# Mutations in a minibinder against an archaeal cytidyltransferase-like protein

A phenylalanine projecting from a helix was the most distinctive residue of the chosen site on the target, a cytidyltransferase-like domain-containing protein from a Candidatus Bathyarchaeota archaeon. The binder was a 71-residue minibinder. All structures and binding effects were computed, not measured, and may be mistaken.

Target sequence: MSKKAVFIGRFQPFHYGHEWLIRQKLDQGIPVLIMIRNIEPDAQNPFTVFETAAMIQRAFQDEDAELIIIPDIESVNWGRGVGYETNEFKPPEDIKRISATDIRDKIEAGDDSWKDFVNPKVAEFLEEYYQEK

Starting binder sequence: MKIRIFITSKGYPLIEDDGDAAEILEAFALHPKKREEFYKKNEKKIEEYIKNKDFEKLKELYNEFKKEVKQ

In silico complex, binder last:
């Protein structure tokens, strides 16, 4: 029925860079649809779609957002004009520097500074996750 | 937030609920080893419920998992 701003990603893990990006539409009052690519876990993608979805749910639980899991993407295709905008948002420098790889490396090293780069509720999830695991 | 998880033929959960979906999702997310055991044990039931579109039974089954991991 209503149009949604679509965001697609791996989110390994979900961090403030992703959150900032999605906020560009949420803060305009535009509903969002967040699509998680279902990627087999590996060194660059240690979280399954369940962990990823739980992190995003914690970050946006009270927002006008929907979350869906999709198969991984080979390509995105169209034949003529698509009738929707495509946007590239340029984040501020401090957001631009946030790295999923750096966050994962810090977690593995026991360096708690990774918490500075994720939503506090996501940090709580990750703490619980690693204690249970 | 509204959560929709589509299921492949391999029987991953289909969850669409404003209330229970987040709690079921968290239970699955926080307990990966028990999630795999649950899936192996219940794979045929899950596939049957999805095939028959018996989503209430599927949700009941997932709530059993949620209860089990909270003990």
């Amino acid at each position: 029925m209503s149009k949604k701003a679509v965001f697609i990603g791996r989110f390994q893990p979900f961090h403030y860079g992703h959150e900032w990006l999605i906020r560009q539409k949420l803060d305009q009052g535009i509903p969002v649809l967040i699509m998680i690519r279902n990627i087999e876990p590996d060194a660059q993608n240690p979280f399954t779609v369940f962990e990823t979805a739980a992190m995003i749910q914690r970050a946006f639980q009270d927002e006008d957002a929907e979350l869906i899991i999709i198969p991984d993407i080979e390509s995105v295709n169209w034949g003529r004009g698509v009738g929707y905008e495509t946007n590239e948002f340029k984040p501020p420098e401090d957001i631009k520097r946030i790295s999923a790889t750096d966050i994962r490396d810090k977690i593995e090293a026991g360096d708690d500074s990774w918490k500075d780069f994720v939503n506090p509720k996501v940090a709580e999830f990750l703490e619980e996750y690693y204690q249970e695991k | 937030m509204k959560i929709r998880i589509f299921i492949t033929s391999k029987g991953y959960p289909l969850i669409e609920d404003d209330g229970d979906a987040a709690e079921i999702l968290e239970a699955f997310a926080l307990h990966p080893k028990k999630r795999e055991e649950f899936y192996k044990k219940n794979e045929k039931k899950i596939e049957e419920y999805i095939k028959n579109k018996d989503f209430e039974k599927l949700k009941e089954l997932y709530n059993e998992f949620k209860k089990e991991v909270k003990q």

That phenylalanine, target F50, faced the binder's first two helices, while the binder's N-terminal loop ran along the target strand from A65 to I69. Each design was made from, and compared with, the baseline, meaning the best design up to that point.

## The helical face around target F50

The first design combined F6I, E26D and R35E. Binder F6 had packed against target I68, E26 had formed a salt bridge with target R58, and R35 had rested on target F50 while pairing with E51. The variant was expected to bind less tightly than the baseline. It yielded no reliable pose. Aspartate may have been too short for the salt bridge, and the new glutamate may have repelled target E51, but the effects could not be separated.

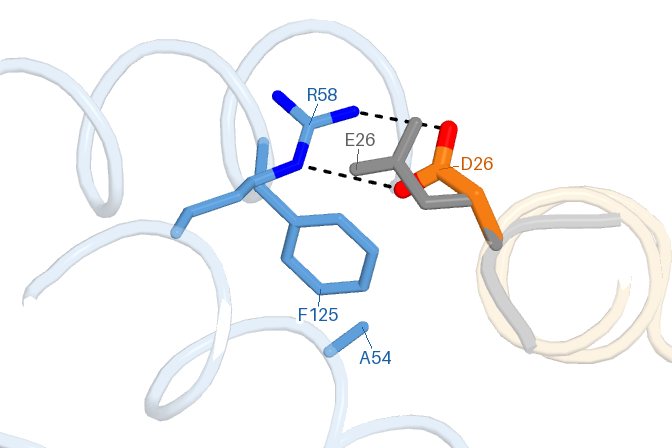
E26D near target A54, R58 and F125, with the old side chain gray, the new one orange and target residues blue. Here and below, any dashes link polar atoms that lie close in one sampled model; the text follows the consensus of the predictions, so the two can differ.

F28Y, A29W and L30M changed consecutive residues of the first helix. Binder F28 had touched target F50, A29 had met target F50 and F125, and L30 had lain against target F125, E128 and Y129. By the model's reckoning, this variant was a far weaker binder than the baseline. Its placement was uncertain. Crowding by tryptophan in a space occupied by alanine was one plausible cause.

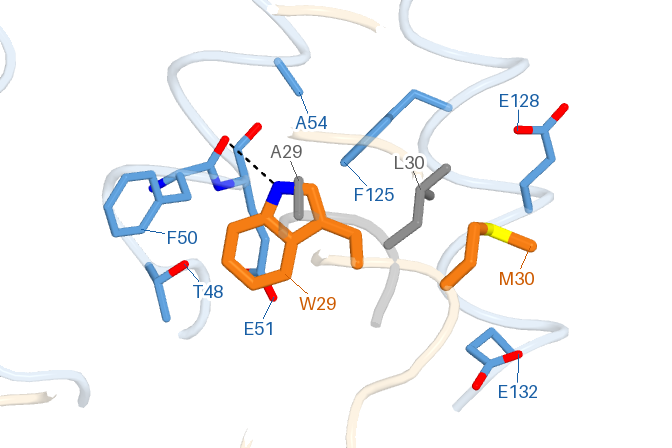
A29W and L30M among target residues including F50, E51, F125 and E128.

L25A shortened a binder leucine that had packed against target F50, A53 and A54. The mutation was predicted to compromise affinity. No dependable complex emerged, but a methyl group probably left this hydrophobic patch poorly covered.

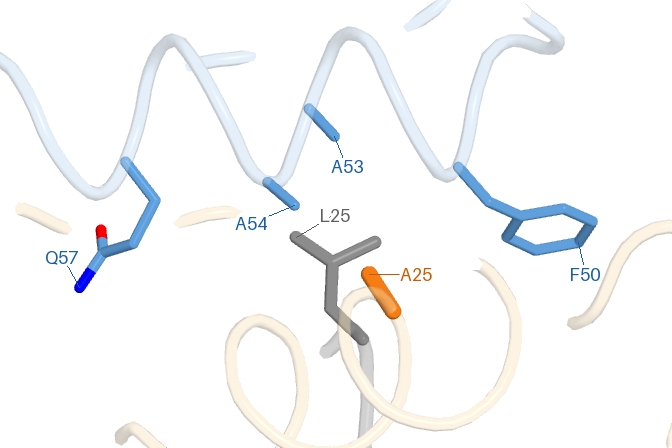
L25A beside target F50, A53, A54 and Q57.

L25Y altered the same leucine, together with R4F. Binder R4 had made a salt bridge with target E66 and a backbone hydrogen bond with target L67. The pair made predicted binding weaker, and the new contacts could not be assigned. Phenylalanine necessarily gave up the charge pairing, and tyrosine may have been too large for the leucine's space.

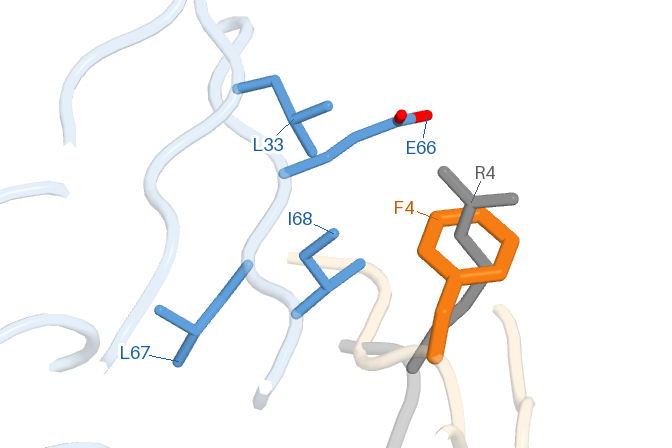
R4F with target L33, E66, L67 and I68.

The next design carried A22L, L25A and P32E. Besides the leucine on the hydrophobic patch, it replaced binder A22, which had touched target Q57, and P32, which had only grazed target Y129. In summary, the prediction was a large setback, with no settled pose. Because it fared worse than L25A alone, added bulk at position 22 or the loss of proline at 32 probably carried a further cost.

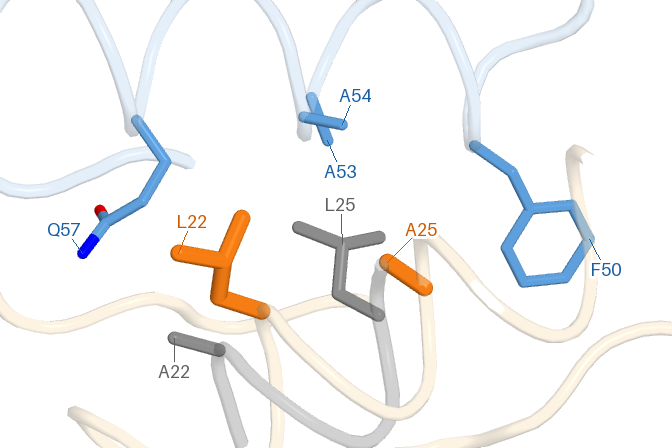
L25A and A22L opposite target F50, A53, A54 and Q57.

L25F put an aromatic ring where leucine had met target F50, A53 and A54. The variant was expected to hold the target less tightly than the baseline. It could not be positioned reliably. Since phenylalanine is also hydrophobic, the result suggested that size and shape mattered here, with a rigid ring fitting poorly against the target helix.

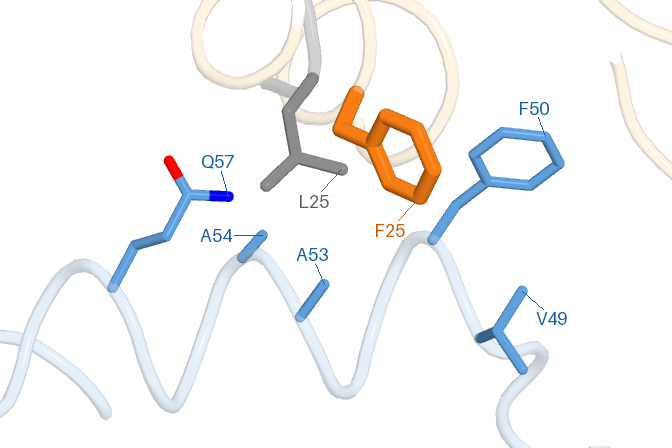
L25F near target V49, F50, A53, A54 and Q57.

R35F replaced the second-helix arginine that had lain against target F50 and paired with target E51. The model rated this variant a much weaker binder than the baseline and gave no trustworthy pose. Arginine offers both a packing surface and a positive charge, and a ring apparently could not substitute for that combination.

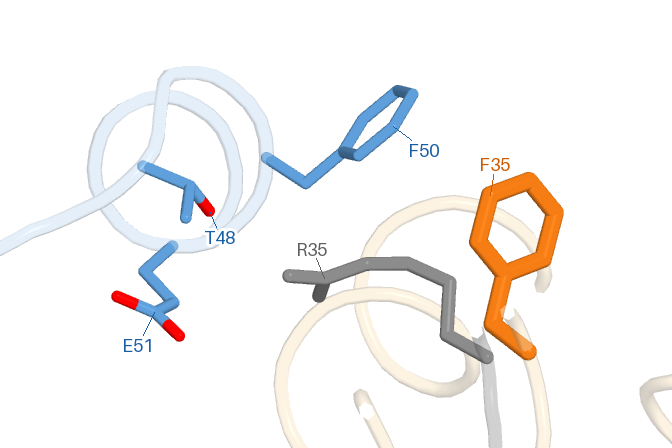
R35F alongside target T48, F50 and E51.

F6Y and L25I were introduced together, at the binder phenylalanine on target I68 and the leucine on target F50, A53 and A54. The mutations were predicted to boost affinity, and this design became the baseline. Binder Y6 only brushed target I69, I25 packed against target F50, and I7 gained contact with target V49. Slightly different packing may have let the loop settle closer, although neither mutation could be credited from this comparison.

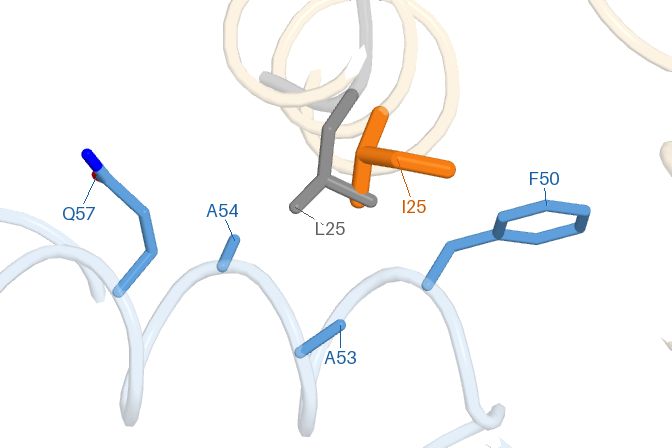
L25I facing target F50, A53, A54 and Q57.

## The binder helices at and behind the interface

I46L changed a residue of the binder's second helix that had no persistent target contact. It made computed binding stronger and was carried forward. L46 also stayed clear of the target, but binder I5 gained backbone hydrogen bonds with target L67 and I69, and Y6 now packed against target I68. The effect was presumably indirect, with repacking inside the binder helping its loop align with the target strand.

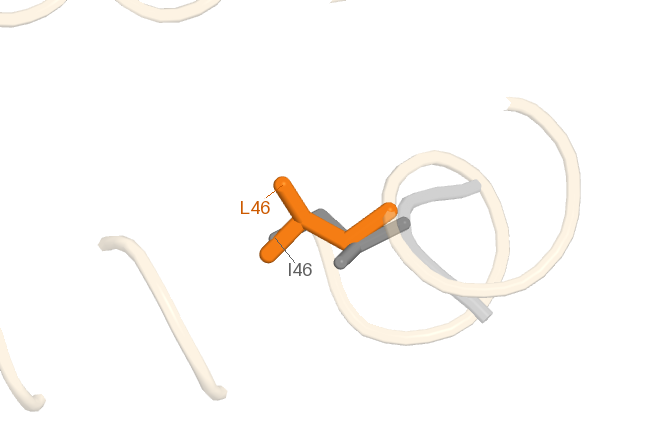
I46L, with no target residue near enough to be drawn.

A22Q and A29D replaced two alanines of the first helix. In this baseline, binder A22 touched target Q57, and A29 sat against target F50, E51 and F125. The predicted result amounted to a major setback, and no credible binding arrangement was found. Aspartate would have placed a negative charge between aromatic rings and beside target E51, a likely penalty, although A22Q may have contributed.

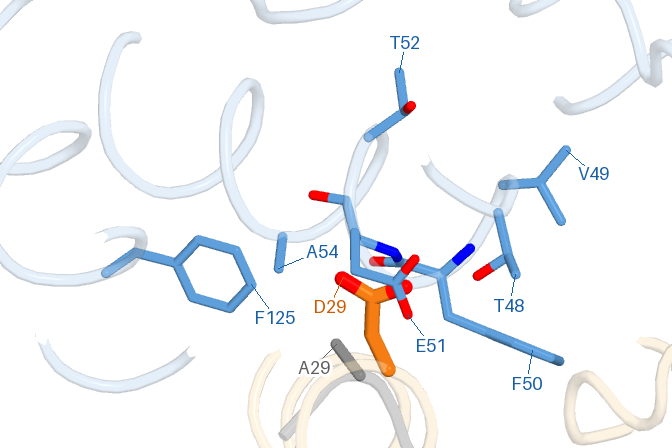
A29D laid onto the earlier design's pose, near target F50, E51, A54 and F125.

I25V, Y39F and F55Y altered each of the binder's three helices. I25 by then contacted target F50, A53 and A54, Y39 scarcely reached target F50, and F55 had no lasting target contact. The variant was expected to bind more tightly than the baseline, which it replaced. Binder V25 kept target A53 and A54, F39 packed against target F50, and Y55 remained off the interface. Valine may have suited the alanine patch while F39 took over some packing against the target ring, but no mutation was tested separately.

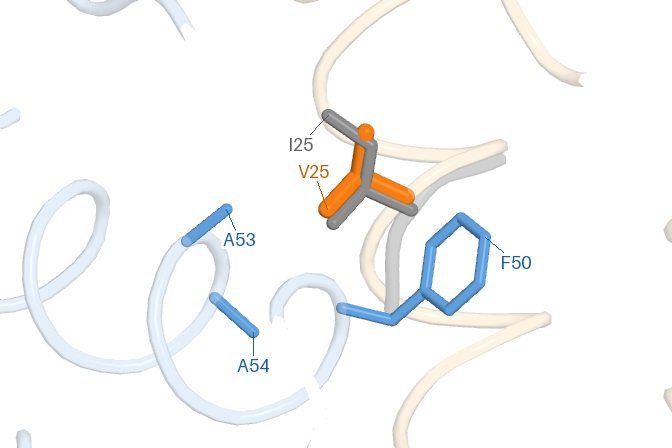
I25V next to target F50, A53 and A54.

## The target strand and the interface rim

Y6F restored the starting residue where binder Y6 lay against target I68. By the model's estimate, the variant was about as good a binder as the baseline, so Y6 was retained. F6 made the same contact. The hydroxyl thus seemed dispensable, hinting that L25I had mattered more in the earlier pairing, although the surrounding sequence had since changed.

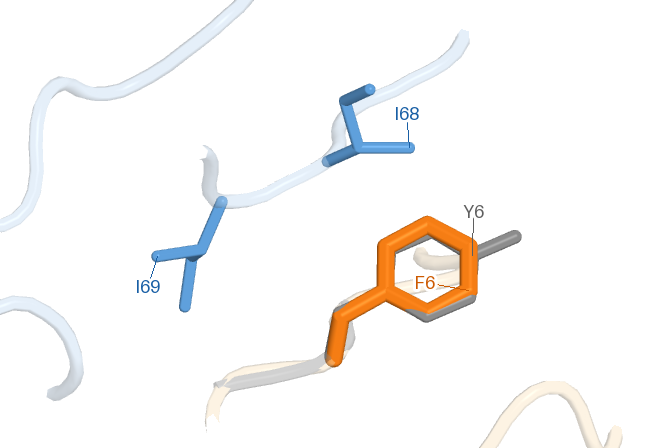
Y6F beside target I68 and I69.

K2S was combined with Y6E. Binder K2 had packed against target E66 and made backbone hydrogen bonds with target A65 and L67, while Y6 had covered target I68. The mutations were predicted to compromise affinity severely. S2 kept the backbone bonds but not the packing, and E6 made no steady contact. Binder R4 lost its packing and salt bridge with target E66, I3 shifted from target Q57 to L67, and the A22 backbone gained a hydrogen bond to target Q57. Backbone pairing apparently needed support from side chains along the strand.

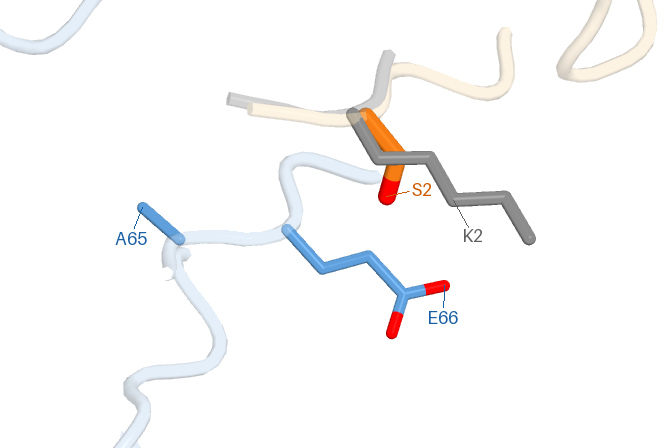
K2S with target A65 and E66.

K2N changed the same lysine, together with H31D in the binder loop where histidine had touched target E132. The pair made modelled binding weaker. N2 preserved the backbone bonds and packing and added a hydrogen bond to target E66. D31 contacted target K133 instead of E132, and binder R4 stopped packing against target E66. Both mutations made the binder more negative near target glutamates, which may have outweighed the new bond.

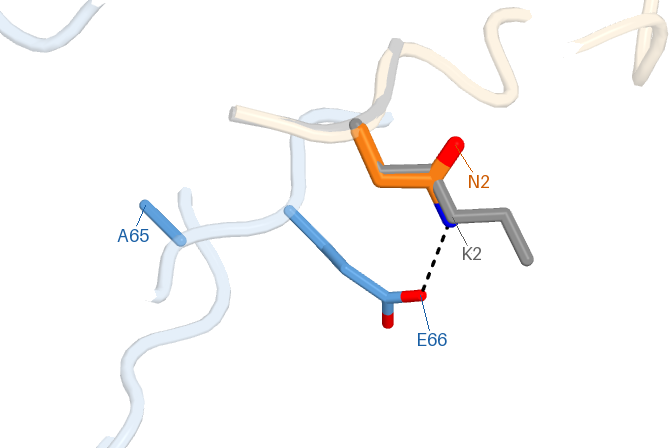
K2N near target A65 and E66.

P32Y replaced the proline at the start of the binder's second helix, which now rested on target Y129. In sum, it was a large predicted setback. Y32 still touched Y129, but distant backbone hydrogen bonds were lost, between binder M1 and target E63 and between binder I5 and target L67. Proline's constrained backbone may have helped orient the binder as a whole.

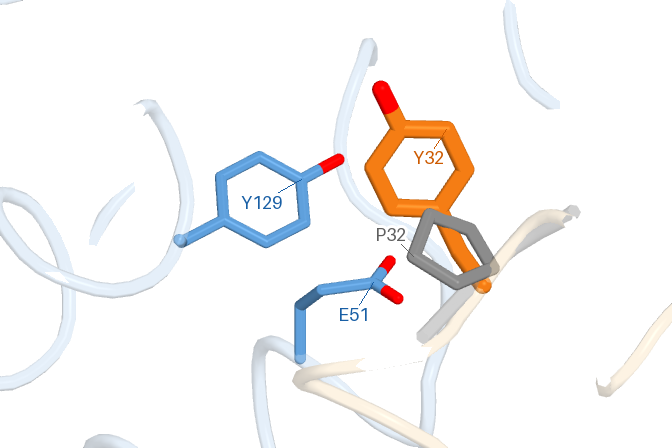
P32Y with target E51 and Y129.

P13I changed a binder loop proline that had packed against target F50. The variant was expected to bind far less tightly than the baseline. I13 had no stable target contact, and backbone hydrogen bonds disappeared from binder M1 to target E63 and from binder I5 to target L67 and I69. The proline probably both covered the target ring and shaped the loop adjoining the paired segment.

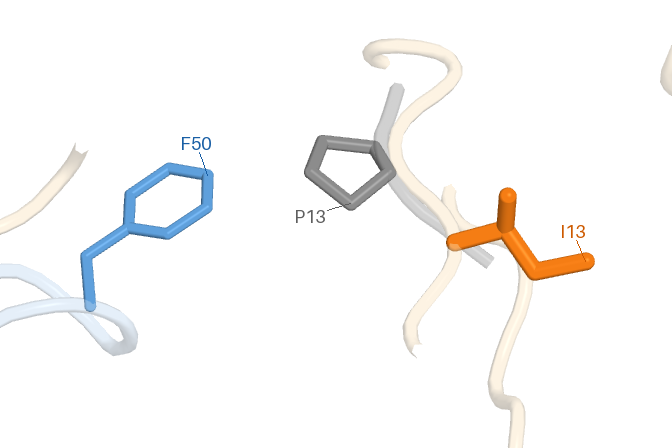
P13I and target F50.

M1I, K2R and I7L all lay in the N-terminal loop. Binder M1 had nestled among target I56, Q57, F60, Q61, A65 and L67, K2 had lain along target A65 to L67, and I7 had touched target V49, F50 and I69. The model judged this variant a far weaker binder than the baseline. I1 no longer reached target I56 or L67, and L7 lost target I69. R2 gained a salt bridge with target E66 but approached the like charge of target K4. Binder I3 and A22 gained contacts, whereas R4 lost packing and I5 lost its backbone bonds to the strand. Altered branching at positions 1 and 7 may have disturbed the pairing, although the cause was not isolated.

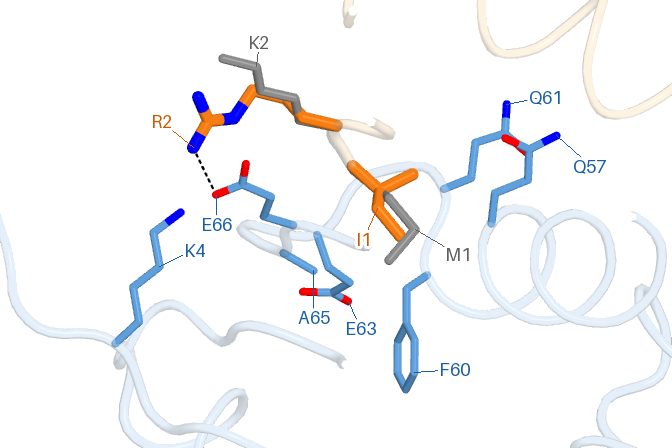
M1I and K2R among target residues including K4, Q57, F60, Q61 and E66.

## The space between target F50 and F125

A29L enlarged the binder alanine that sat against target F50, E51 and F125. The mutation was predicted to compromise affinity sharply, and the bound pose was unresolved. Leucine added bulk without charge, so lack of room was the likeliest explanation, consistent with the designs containing A29W and A29D.

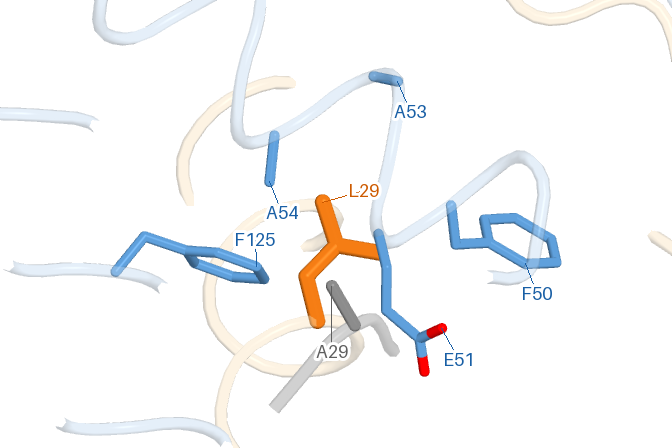
A29L amid target F50, E51, A53, A54 and F125.

## The interface as a whole

The best design was the one that introduced I25V, Y39F and F55Y. Relative to the start it carried F6Y, L25V, Y39F, I46L and F55Y, and it was predicted to bind far better, with a confidently modelled interface.

Final binder sequence: MKIRIYITSKGYPLIEDDGDAAEIVEAFALHPKKREEFFKKNEKKLEEYIKNKDYEKLKELYNEFKKEVKQ

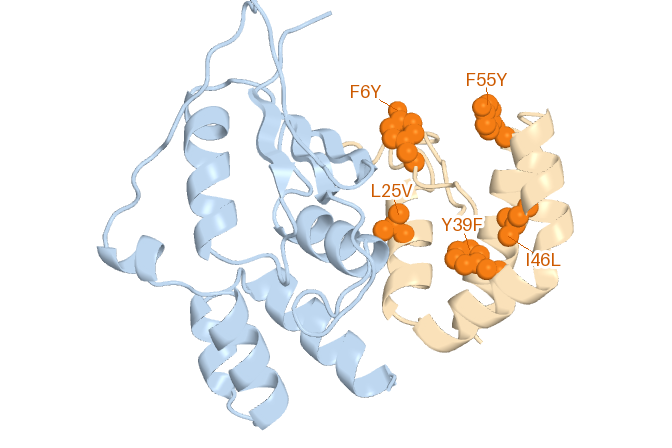
The whole final complex, with the target pale blue, the binder pale orange and side chains that differ from the start as orange spheres.

The predictions favored a binder that enclosed target F50, here with I7, P13, F28, A29, R35 and F39. Position 29 was best left as alanine. Position 25 suited a medium-sized aliphatic residue: isoleucine and valine appeared in improved designs, whereas alanine and aromatic rings fared worse than leucine. Arginine was preferred at 35, where it also paired with target E51, and the best design kept E26 opposite target R58.

Along the target strand, the predictions favored backbone pairing through binder positions 2, 4 and 5. This was supported by methionine at 1, positive side chains at 2 and 4 near target E66, and tyrosine or phenylalanine at 6 over target I68, although most of these preferences came from combined mutations. Prolines at 13 and 32 were favored, as was leucine at 46, away from the interface. The predictions argued against bulk at 29, new acidic residues near target E51 or E132, and changes that loosened the N-terminal loop from the strand.